The target is a phage tail assembly protein, with the sequence: MDTVTVKLNYPTAFDGVVRDSLTLRRPKVRDMRAAQKVAAGDEDGQELALFAALAEVAPSDLEGMDLDDYHRLQDAYFRFRTPRKDQPADAQKAGEAPADRASDVAA

The starting antibody Fv, numbered sequentially along each chain, is: VH: QVQLVQSGAEVKKPGSSVKVSCKASGGDFERLNISWVRQAPGQGLEYLGYIGLMFDTIRYNQKFKGRVTITADKSTSTAYMELSSLRSEDTAVYYCARISSHKFSLDRKAYWGQGTMVTVSS VL: DVVMTQSPLSLPVTLGQPASISCRSSQSLVRSNGDTELYWFQQRPGQSPRRLIYKVSNRDSGVPDRFSGSGSGTDFTLKISRVEAEDVGVYYCMQVLALPYTFGQGTKLEIK

The two are predicted to dock like this:
């Protein structure tokens, strides 16, 4: 599973374009380290920097999201932390093909 | 809503260690920042450090970095604070707490454990 | 370390009268994103601390509206418009900008 797409119940502008979804790429160690450096001890800023990097959007644009949609973005991040043995079997069926391991968002 | 329940009071000898637990219930443990704060008898509040569970971030008050270890077990929703090389001046009530309001959390409430008295005496 | 200085340290007050507690920081508490990281806590006798105010002026849910926070930069105030019996306790300001996070000395509020 390389990406997770989050549908926004409250469409939000990113770089001036209103979107009804965001796609997060799978985080790497370098992403965590970069977010920590940018945040300089600001936990909210660290999360914002990380998610902005994974979604390839500006951190300030994430601040315009509805809080419920932001919570679902957090849920998508937790999906990357779930071991593969714990992923729902329905995700493989819903993905249509057995090759797509990123077909499900646990929420 | 989140509840933080701490382990019971402890009496320790100088030079030993203490490990205080903080079990979270009623919420999403992995979204919490758990801070540790102590209060010596009749004194004010002193910050020890925190663990941010979403990103596994651990930060310490440098005064205690060589003696304090903060950990968590996500499978039991429990955070821990261990203080080593205990001295009499470490006698205090130790609190776990969610102190800061995460701007992006649906639950922005603060929560405090009931406190754990640690007495260091020879 | 950021030093947080409260005044007064002891605050005897008559029921129904206003109370005001000052908190000063040794440096600005304004973060680059514009947030000011100053919090207020109440500790009633024999209890754990309770957060009253976050980020200068935002009252927590369940905190009576007679509590208000104000200030900017390095200078902050907690006000109680009409003190009630249950307000007895020690009040702490706290900065959450720079590690180590630090508290003021505490202000003990008592009924005269």
């Amino acid at each position: 599973m390389d990406t997770v797409t989050v549908k926004l119940n409250y469409p939000t502008a990113f770089d001036g374009v209103v979107r009804d979804s965001l796609t997060l790429r799978r985080p790497k160690v370098r992403d965590m380290r970069a977010a920590q450096k940018v945040a300089a001890g600001d936990e909210d800023g660290q999360e914002l920097a990380l998610f902005a990097a994974l979604a390839e959007v500006a951190p300030s644009d994430l601040e315009g999201m509805d809080l419920d949609d932001y919570h679902r973005l957090q849920d998508a991040y937790f999906r990357f932390r779930t071991p593969r043995k714990d992923q729902p079997a329905d995700a493989q069926k819903a993905g249509e093909a057995p090759a797509d391991r990123a077909s499900d968002v646990a929420a | 809503q989140v509840q933080l329940v701490q382990s019971g009071a402890e009496v320790k000898k100088p030079g030993s260690s203490v490990k205080v637990s903080c079990k979270a219930s009623g919420g999403d443990f992995e979204r919490l920042n758990i801070s540790w704060v102590r209060q010596a008898p009749g004194q004010g509040l002193e910050y020890l450090g925190y663990i941010g569970l979403m990103f596994d971030t651990i930060r310490y008050n440098q005064k205690f970095k060589g003696r304090v270890t903060i950990t968590a077990d996500k499978s039991t929703s429990t955070a821990y604070m261990e203080l080593s090389s205990l001295r009499s001046e470490d006698t205090a009530v130790y609190y776990c707490a969610r102190i800061s309001s995460h701007k992006f959390s649906l639950d922005r409430k603060a929560y405090w454990g009931q406190g754990t008295m640690v007495t260091v005496s020879s | 370390d950021v030093v947080m200085t409260q005044s007064p340290l002891s605050l005897p007050v008559t029921l129904g009268q206003p109370a005001s507690i000052s908190c000063r920081s040794s440096q600005s508490l304004v973060r680059s994103n514009g947030d000011t990281e100053l919090y207020w806590f109440q500790q009633r006798p024999g209890q754990s601390p309770r957060r009253l105010i976050y980020k200068v002026s935002n009252r927590d849910s369940g905190v009576p509206d007679r509590f208000s926070g104000s200030g900017s930069g390095t200078d902050f105030t907690l006000k109680i418009s009409r003190v009630e019996a249950e307000d007895v306790g020690v009040y702490y300001c706290m900065q959450v900008l720079a590690l180590p996070y630090t508290f003021g000395q505490g202000t003990k509020l008592e009924i005269k």

All structures and binding outcomes here are computed predictions, with no experiment behind them.

## Round 1

Q: What happens on changing heavy phenylalanine 55 to lysine and heavy phenylalanine 104 to tryptophan?

A: The pair is predicted to impair binding, so the start remains the running best. Heavy Phe55 originally lies against target Met32, Glu47, Leu50, Phe51 and Tyr77, and heavy Phe104 against target Asp44, Leu48 and Tyr70. The variant cannot be placed reliably. Lysine may suit the largely nonpolar patch poorly, or tryptophan may be too bulky.

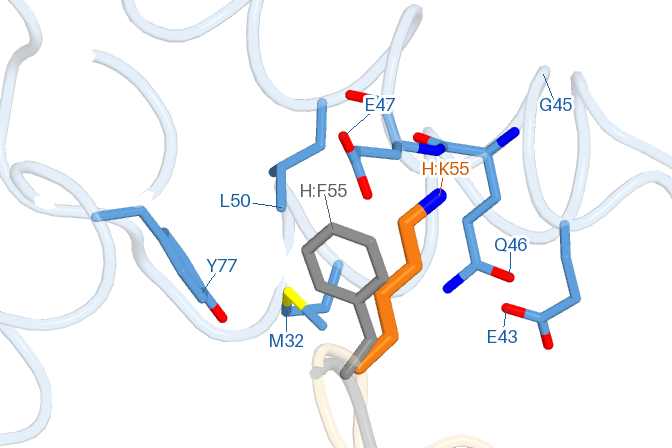
Heavy phenylalanine 55 to lysine, overlaid on the earlier pose near target Met32, Glu47 and Leu50, with the old side chain gray, the new orange and target residues blue. In every panel, a dashed line is a polar contact in that particular model; the text counts only contacts that most of the models share.

## Round 2

Q: How does heavy histidine 102 to serine fare?

A: It is predicted to stabilize the complex and becomes the running best. Both residues hydrogen bond to target Asp44, but the pose shifts and heavy Phe104 gains contact with target Glu47. The smaller serine may let the loop settle more comfortably.

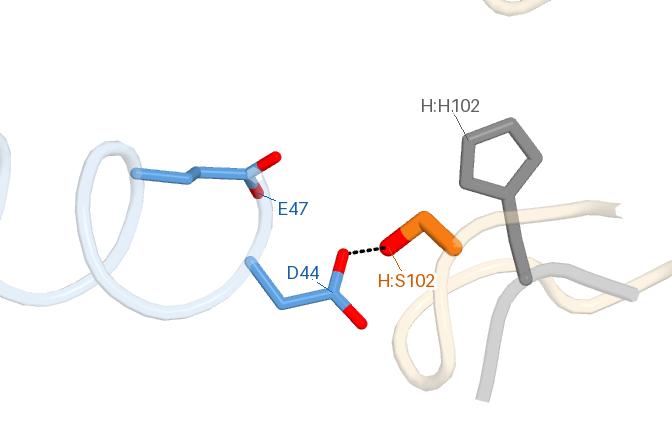
Heavy histidine 102 to serine, beside target Asp44 and Glu47.

## Round 3

Q: What follows from heavy arginine 31 to asparagine plus light arginine 31 to tyrosine?

A: Together they are predicted to impair binding severely, and neither is kept. Heavy Arg31 forms a salt bridge with target Asp75, hydrogen bonds to target His71 and Gln74, and touches target Phe78. Light Arg31 only grazes target Gly41 and Asp42. Losing the heavy arginine seems the likelier cause, though the variant has no dependable pose to confirm it.

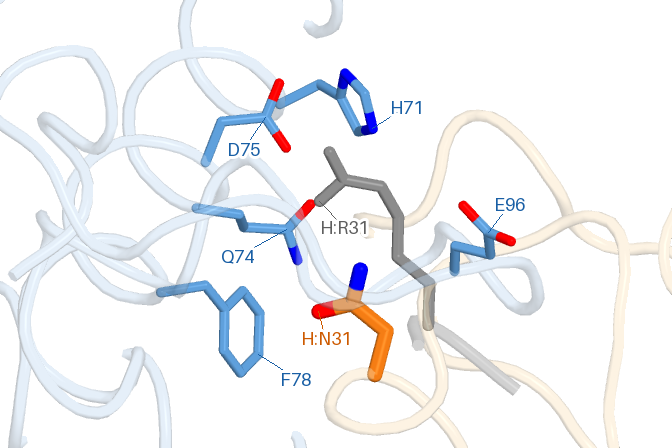
Heavy arginine 31 to asparagine, near target His71, Gln74, Asp75 and Phe78.

## Round 4

Q: What about heavy leucine 106 to arginine with light tyrosine 101 to phenylalanine?

A: This pair is predicted to improve binding, and both carry forward. Heavy Leu106 touches target Leu67 and His71; arginine keeps the latter contact and adds a salt bridge to target Asp75. As the pose shifts, heavy Arg31 loses its hydrogen bonds to target His71 and Gln74. Light position 101 has no steady contact before or after, so the new charge pair is the likelier contributor, although it is not tested alone.

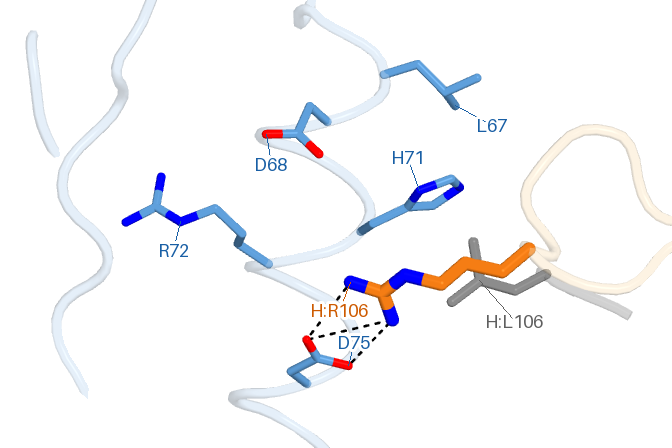
Heavy leucine 106 to arginine, near target Leu67, His71 and Asp75.

## Round 5

Q: What is the effect of heavy threonine 57 to aspartate?

A: The substitution is predicted to stabilize the complex and joins the running best. Threonine hydrogen bonds to target Gln36, whereas aspartate rests against that residue and hydrogen bonds to target Gln46, whose amide is a suitable donor for a carboxylate. In the shifted pose, heavy Arg59 bonds to the backbone of target Val38 and light Phe101 reaches target Ala40. These gains may outweigh heavy Phe55 losing touch with target Met32 and Tyr77.

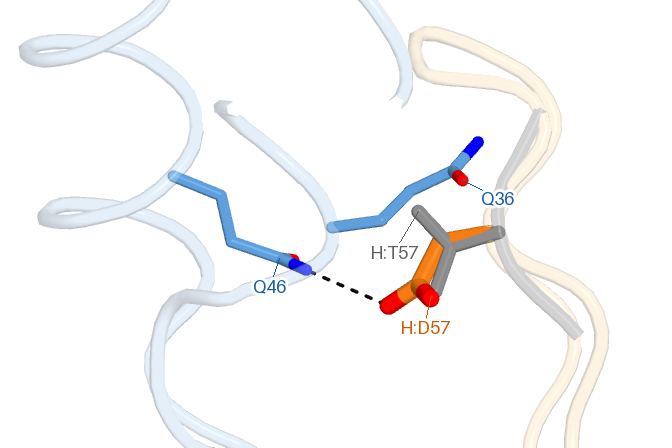
Heavy threonine 57 to aspartate, beside target Gln36 and Gln46.

## Round 6

Q: How does light valine 96 to leucine compare?

A: Predicted binding is about unchanged, and valine stays. Either side chain merely brushes target Ala40 and Gly41, so the extra carbon probably has little surface to bury.

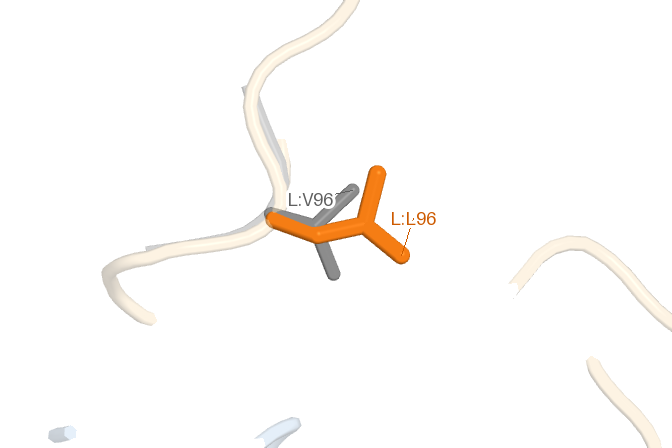
Light valine 96 to leucine, with no target residue near enough to draw.

## Round 7

Q: What comes of heavy tyrosine 50 to threonine and heavy aspartate 56 to glutamine?

A: They are predicted to destabilize the complex greatly and are dropped. Threonine loses the tyrosine's contact with target Ala40. Neutral glutamine still touches target Arg81, but gives up the aspartate's salt bridge to it and a backbone hydrogen bond to target Gln36. The pose moves, and heavy Asp57 and Arg59 lose hydrogen bonds too. The loop's polar network appears disrupted, though either substitution could be responsible.

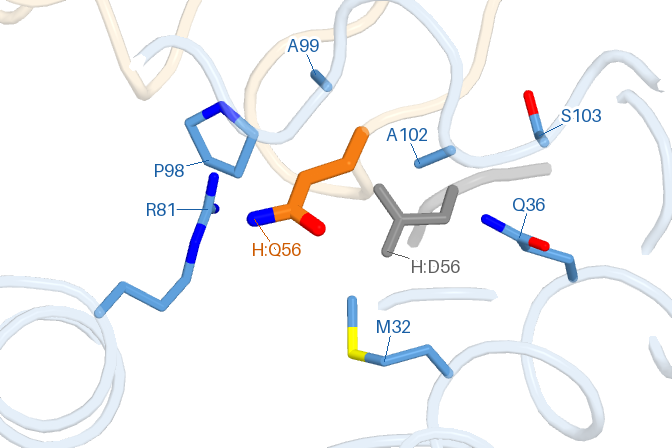
Heavy aspartate 56 to glutamine, near target Met32, Gln36 and Arg81.

## Round 8

Q: What does heavy lysine 103 to phenylalanine do?

A: It is predicted to impair binding, so lysine remains. Both residues make the same backbone hydrogen bond to target Asp44, and the contacts do not explain the difference. A positive side chain may simply suit this acidic neighborhood better than an aromatic ring.

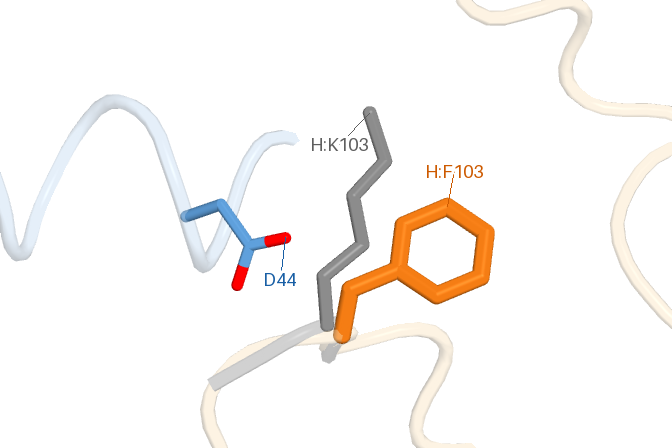
Heavy lysine 103 to phenylalanine, beside target Asp44.

## Round 9

Q: How do heavy phenylalanine 55 to arginine and heavy serine 102 to threonine fare together?

A: The combination is predicted to destabilize the complex and is set aside. Heavy Arg55 gains a salt bridge to target Glu47 but loses the ring's contact with target Leu50. Heavy Thr102 touches target Glu43 and lacks serine's hydrogen bond to target Asp44. Either loss may matter, and the added charge pair apparently does not compensate.

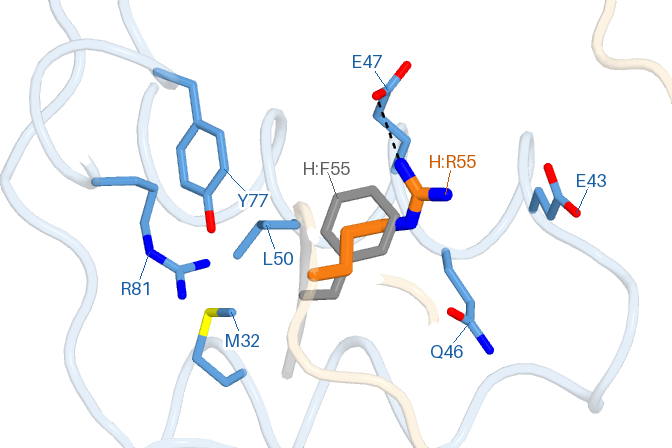
Heavy phenylalanine 55 to arginine, near target Gln46, Glu47 and Leu50.

## Round 10

Q: What results from heavy lysine 103 to arginine?

A: The predicted stability of the complex holds roughly level, and lysine is retained. Arginine preserves the backbone hydrogen bond to target Asp44 and adds a salt bridge to it as the pose shifts. Since lysine is already positive, the electrostatic gain may be small.

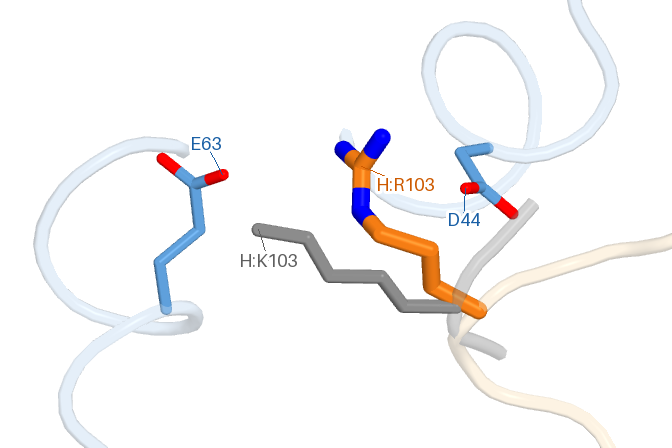
Heavy lysine 103 to arginine, near target Asp44 and Glu63.

## Round 11

Q: What happens with heavy serine 100 to isoleucine and light arginine 31 to histidine?

A: Binding is predicted to stay much the same, so neither carries forward. Heavy Ile100 trades serine's hydrogen bond to target Glu43 for packing against target Gly41 and Glu43. Light His31 makes the opposite trade, replacing packing with a hydrogen bond at target Asp42. The exchanges may offset each other, or each may matter little.

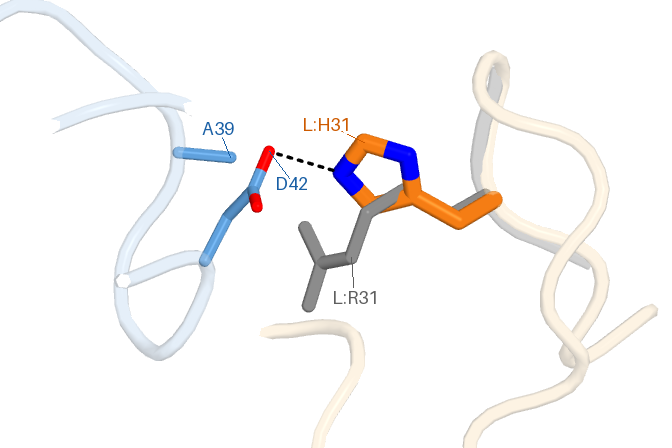
Light arginine 31 to histidine, near target Ala39 and Asp42.

## Round 12

Q: What about heavy aspartate 28 to asparagine alongside light arginine 31 to lysine?

A: The pair is predicted to be about neutral, and the running best stands. Heavy position 28 has no lasting target contact in either form. Light Lys31 stays against target Asp42 and adds a salt bridge. Elsewhere, heavy Tyr50 gains a hydrogen bond while heavy Asn33 and Arg59 lose bonds, perhaps evening the balance.

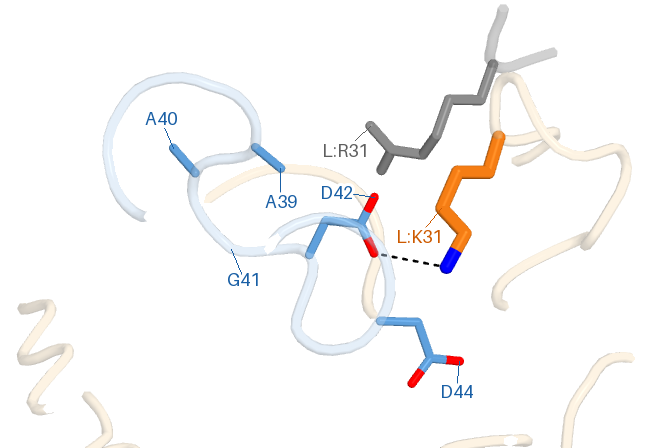
Light arginine 31 to lysine, near target Gly41, Asp42 and Asp44.

## Round 13

Q: How does the complex respond to heavy aspartate 57 to alanine?

A: Alanine is predicted to impair binding, so aspartate stays. The methyl group still touches target Gln36 but cannot hydrogen bond to target Gln46, and heavy Arg59 loses its hold on target Val38 and Ala40. Together with round 5, this suggests that the bond to target Gln46 helps seat the loop.

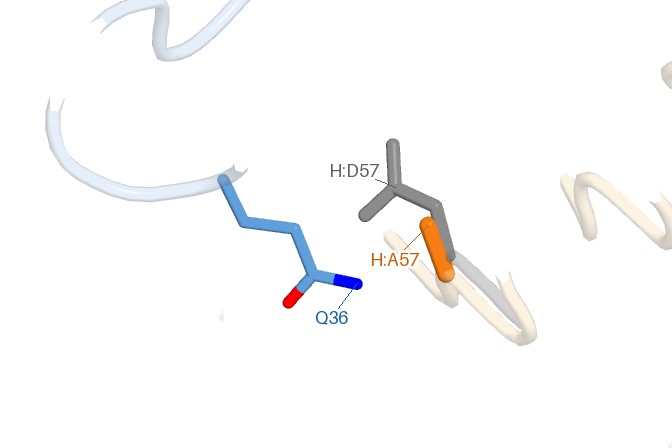
Heavy aspartate 57 to alanine, beside target Gln36.

## Round 14

Q: What follows from heavy phenylalanine 55 to leucine with heavy phenylalanine 104 to arginine?

A: These substitutions are predicted to improve binding, and both enter the running best. Heavy Leu55 loses contact with target Glu47 but keeps target Gln46 and Leu50 and the backbone bond to target Gln36. Heavy Arg104 lets go of target Asp44 and Gln74, stays against target Leu48 and Tyr70, and adds contact with target Leu67 and a salt bridge to target Glu63. Its long stem may stand in for the ring while its tip reaches the acid. The shifted pose also pairs light Arg31 with target Asp42 and light Lys55 with target Asp44. Neither substitution can be credited alone.

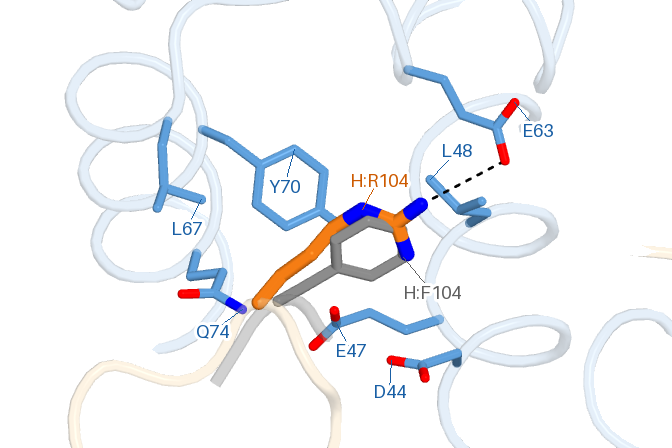
Heavy phenylalanine 104 to arginine, near target Leu48, Glu63, Leu67 and Tyr70.

## What the predictions favor

The best design overall comes from round 14 and is predicted to bind far better than the start, with a confidently modelled interface. It carries heavy Leu55, Asp57, Ser102, Arg104 and Arg106, plus light Phe101.

Its sequence is: VH: QVQLVQSGAEVKKPGSSVKVSCKASGGDFERLNISWVRQAPGQGLEYLGYIGLMLDDIRYNQKFKGRVTITADKSTSTAYMELSSLRSEDTAVYYCARISSSKRSRDRKAYWGQGTMVTVSS VL: DVVMTQSPLSLPVTLGQPASISCRSSQSLVRSNGDTELYWFQQRPGQSPRRLIYKVSNRDSGVPDRFSGSGSGTDFTLKISRVEAEDVGVYYCMQVLALPFTFGQGTKLEIK

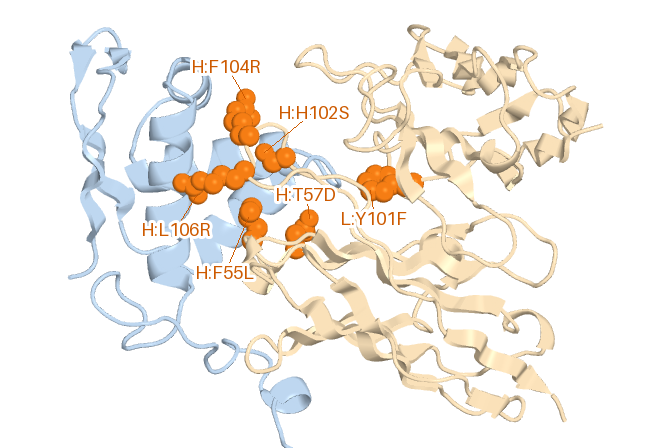
The whole final complex, with the target pale blue, the binder pale orange and side chains that differ from the start as orange spheres.

The heavy chain carries most of the interface, and the predictions favor matching its charges to the target's. Heavy Arg31 and Arg106 face target Asp75, heavy Arg104 reaches target Glu63, and heavy Asp56 pairs with target Arg81. They also favor a nonpolar side chain at heavy position 55 against target Leu50. These preferences all rest on paired substitutions. Single substitutions support heavy Asp57 at target Gln46 and, beside target Asp44, a small polar heavy Ser102 with lysine or arginine at heavy position 103.

In the heavy chain, the predictions argue against alanine at 57 and phenylalanine at 103. Less certainly, they disfavor a positive charge at 55, threonine at 102, tryptophan at 104, and giving up heavy Arg31, Tyr50 or Asp56. An extra salt bridge does not reliably improve predicted binding, so weigh each against the packing and hydrogen bonds it displaces.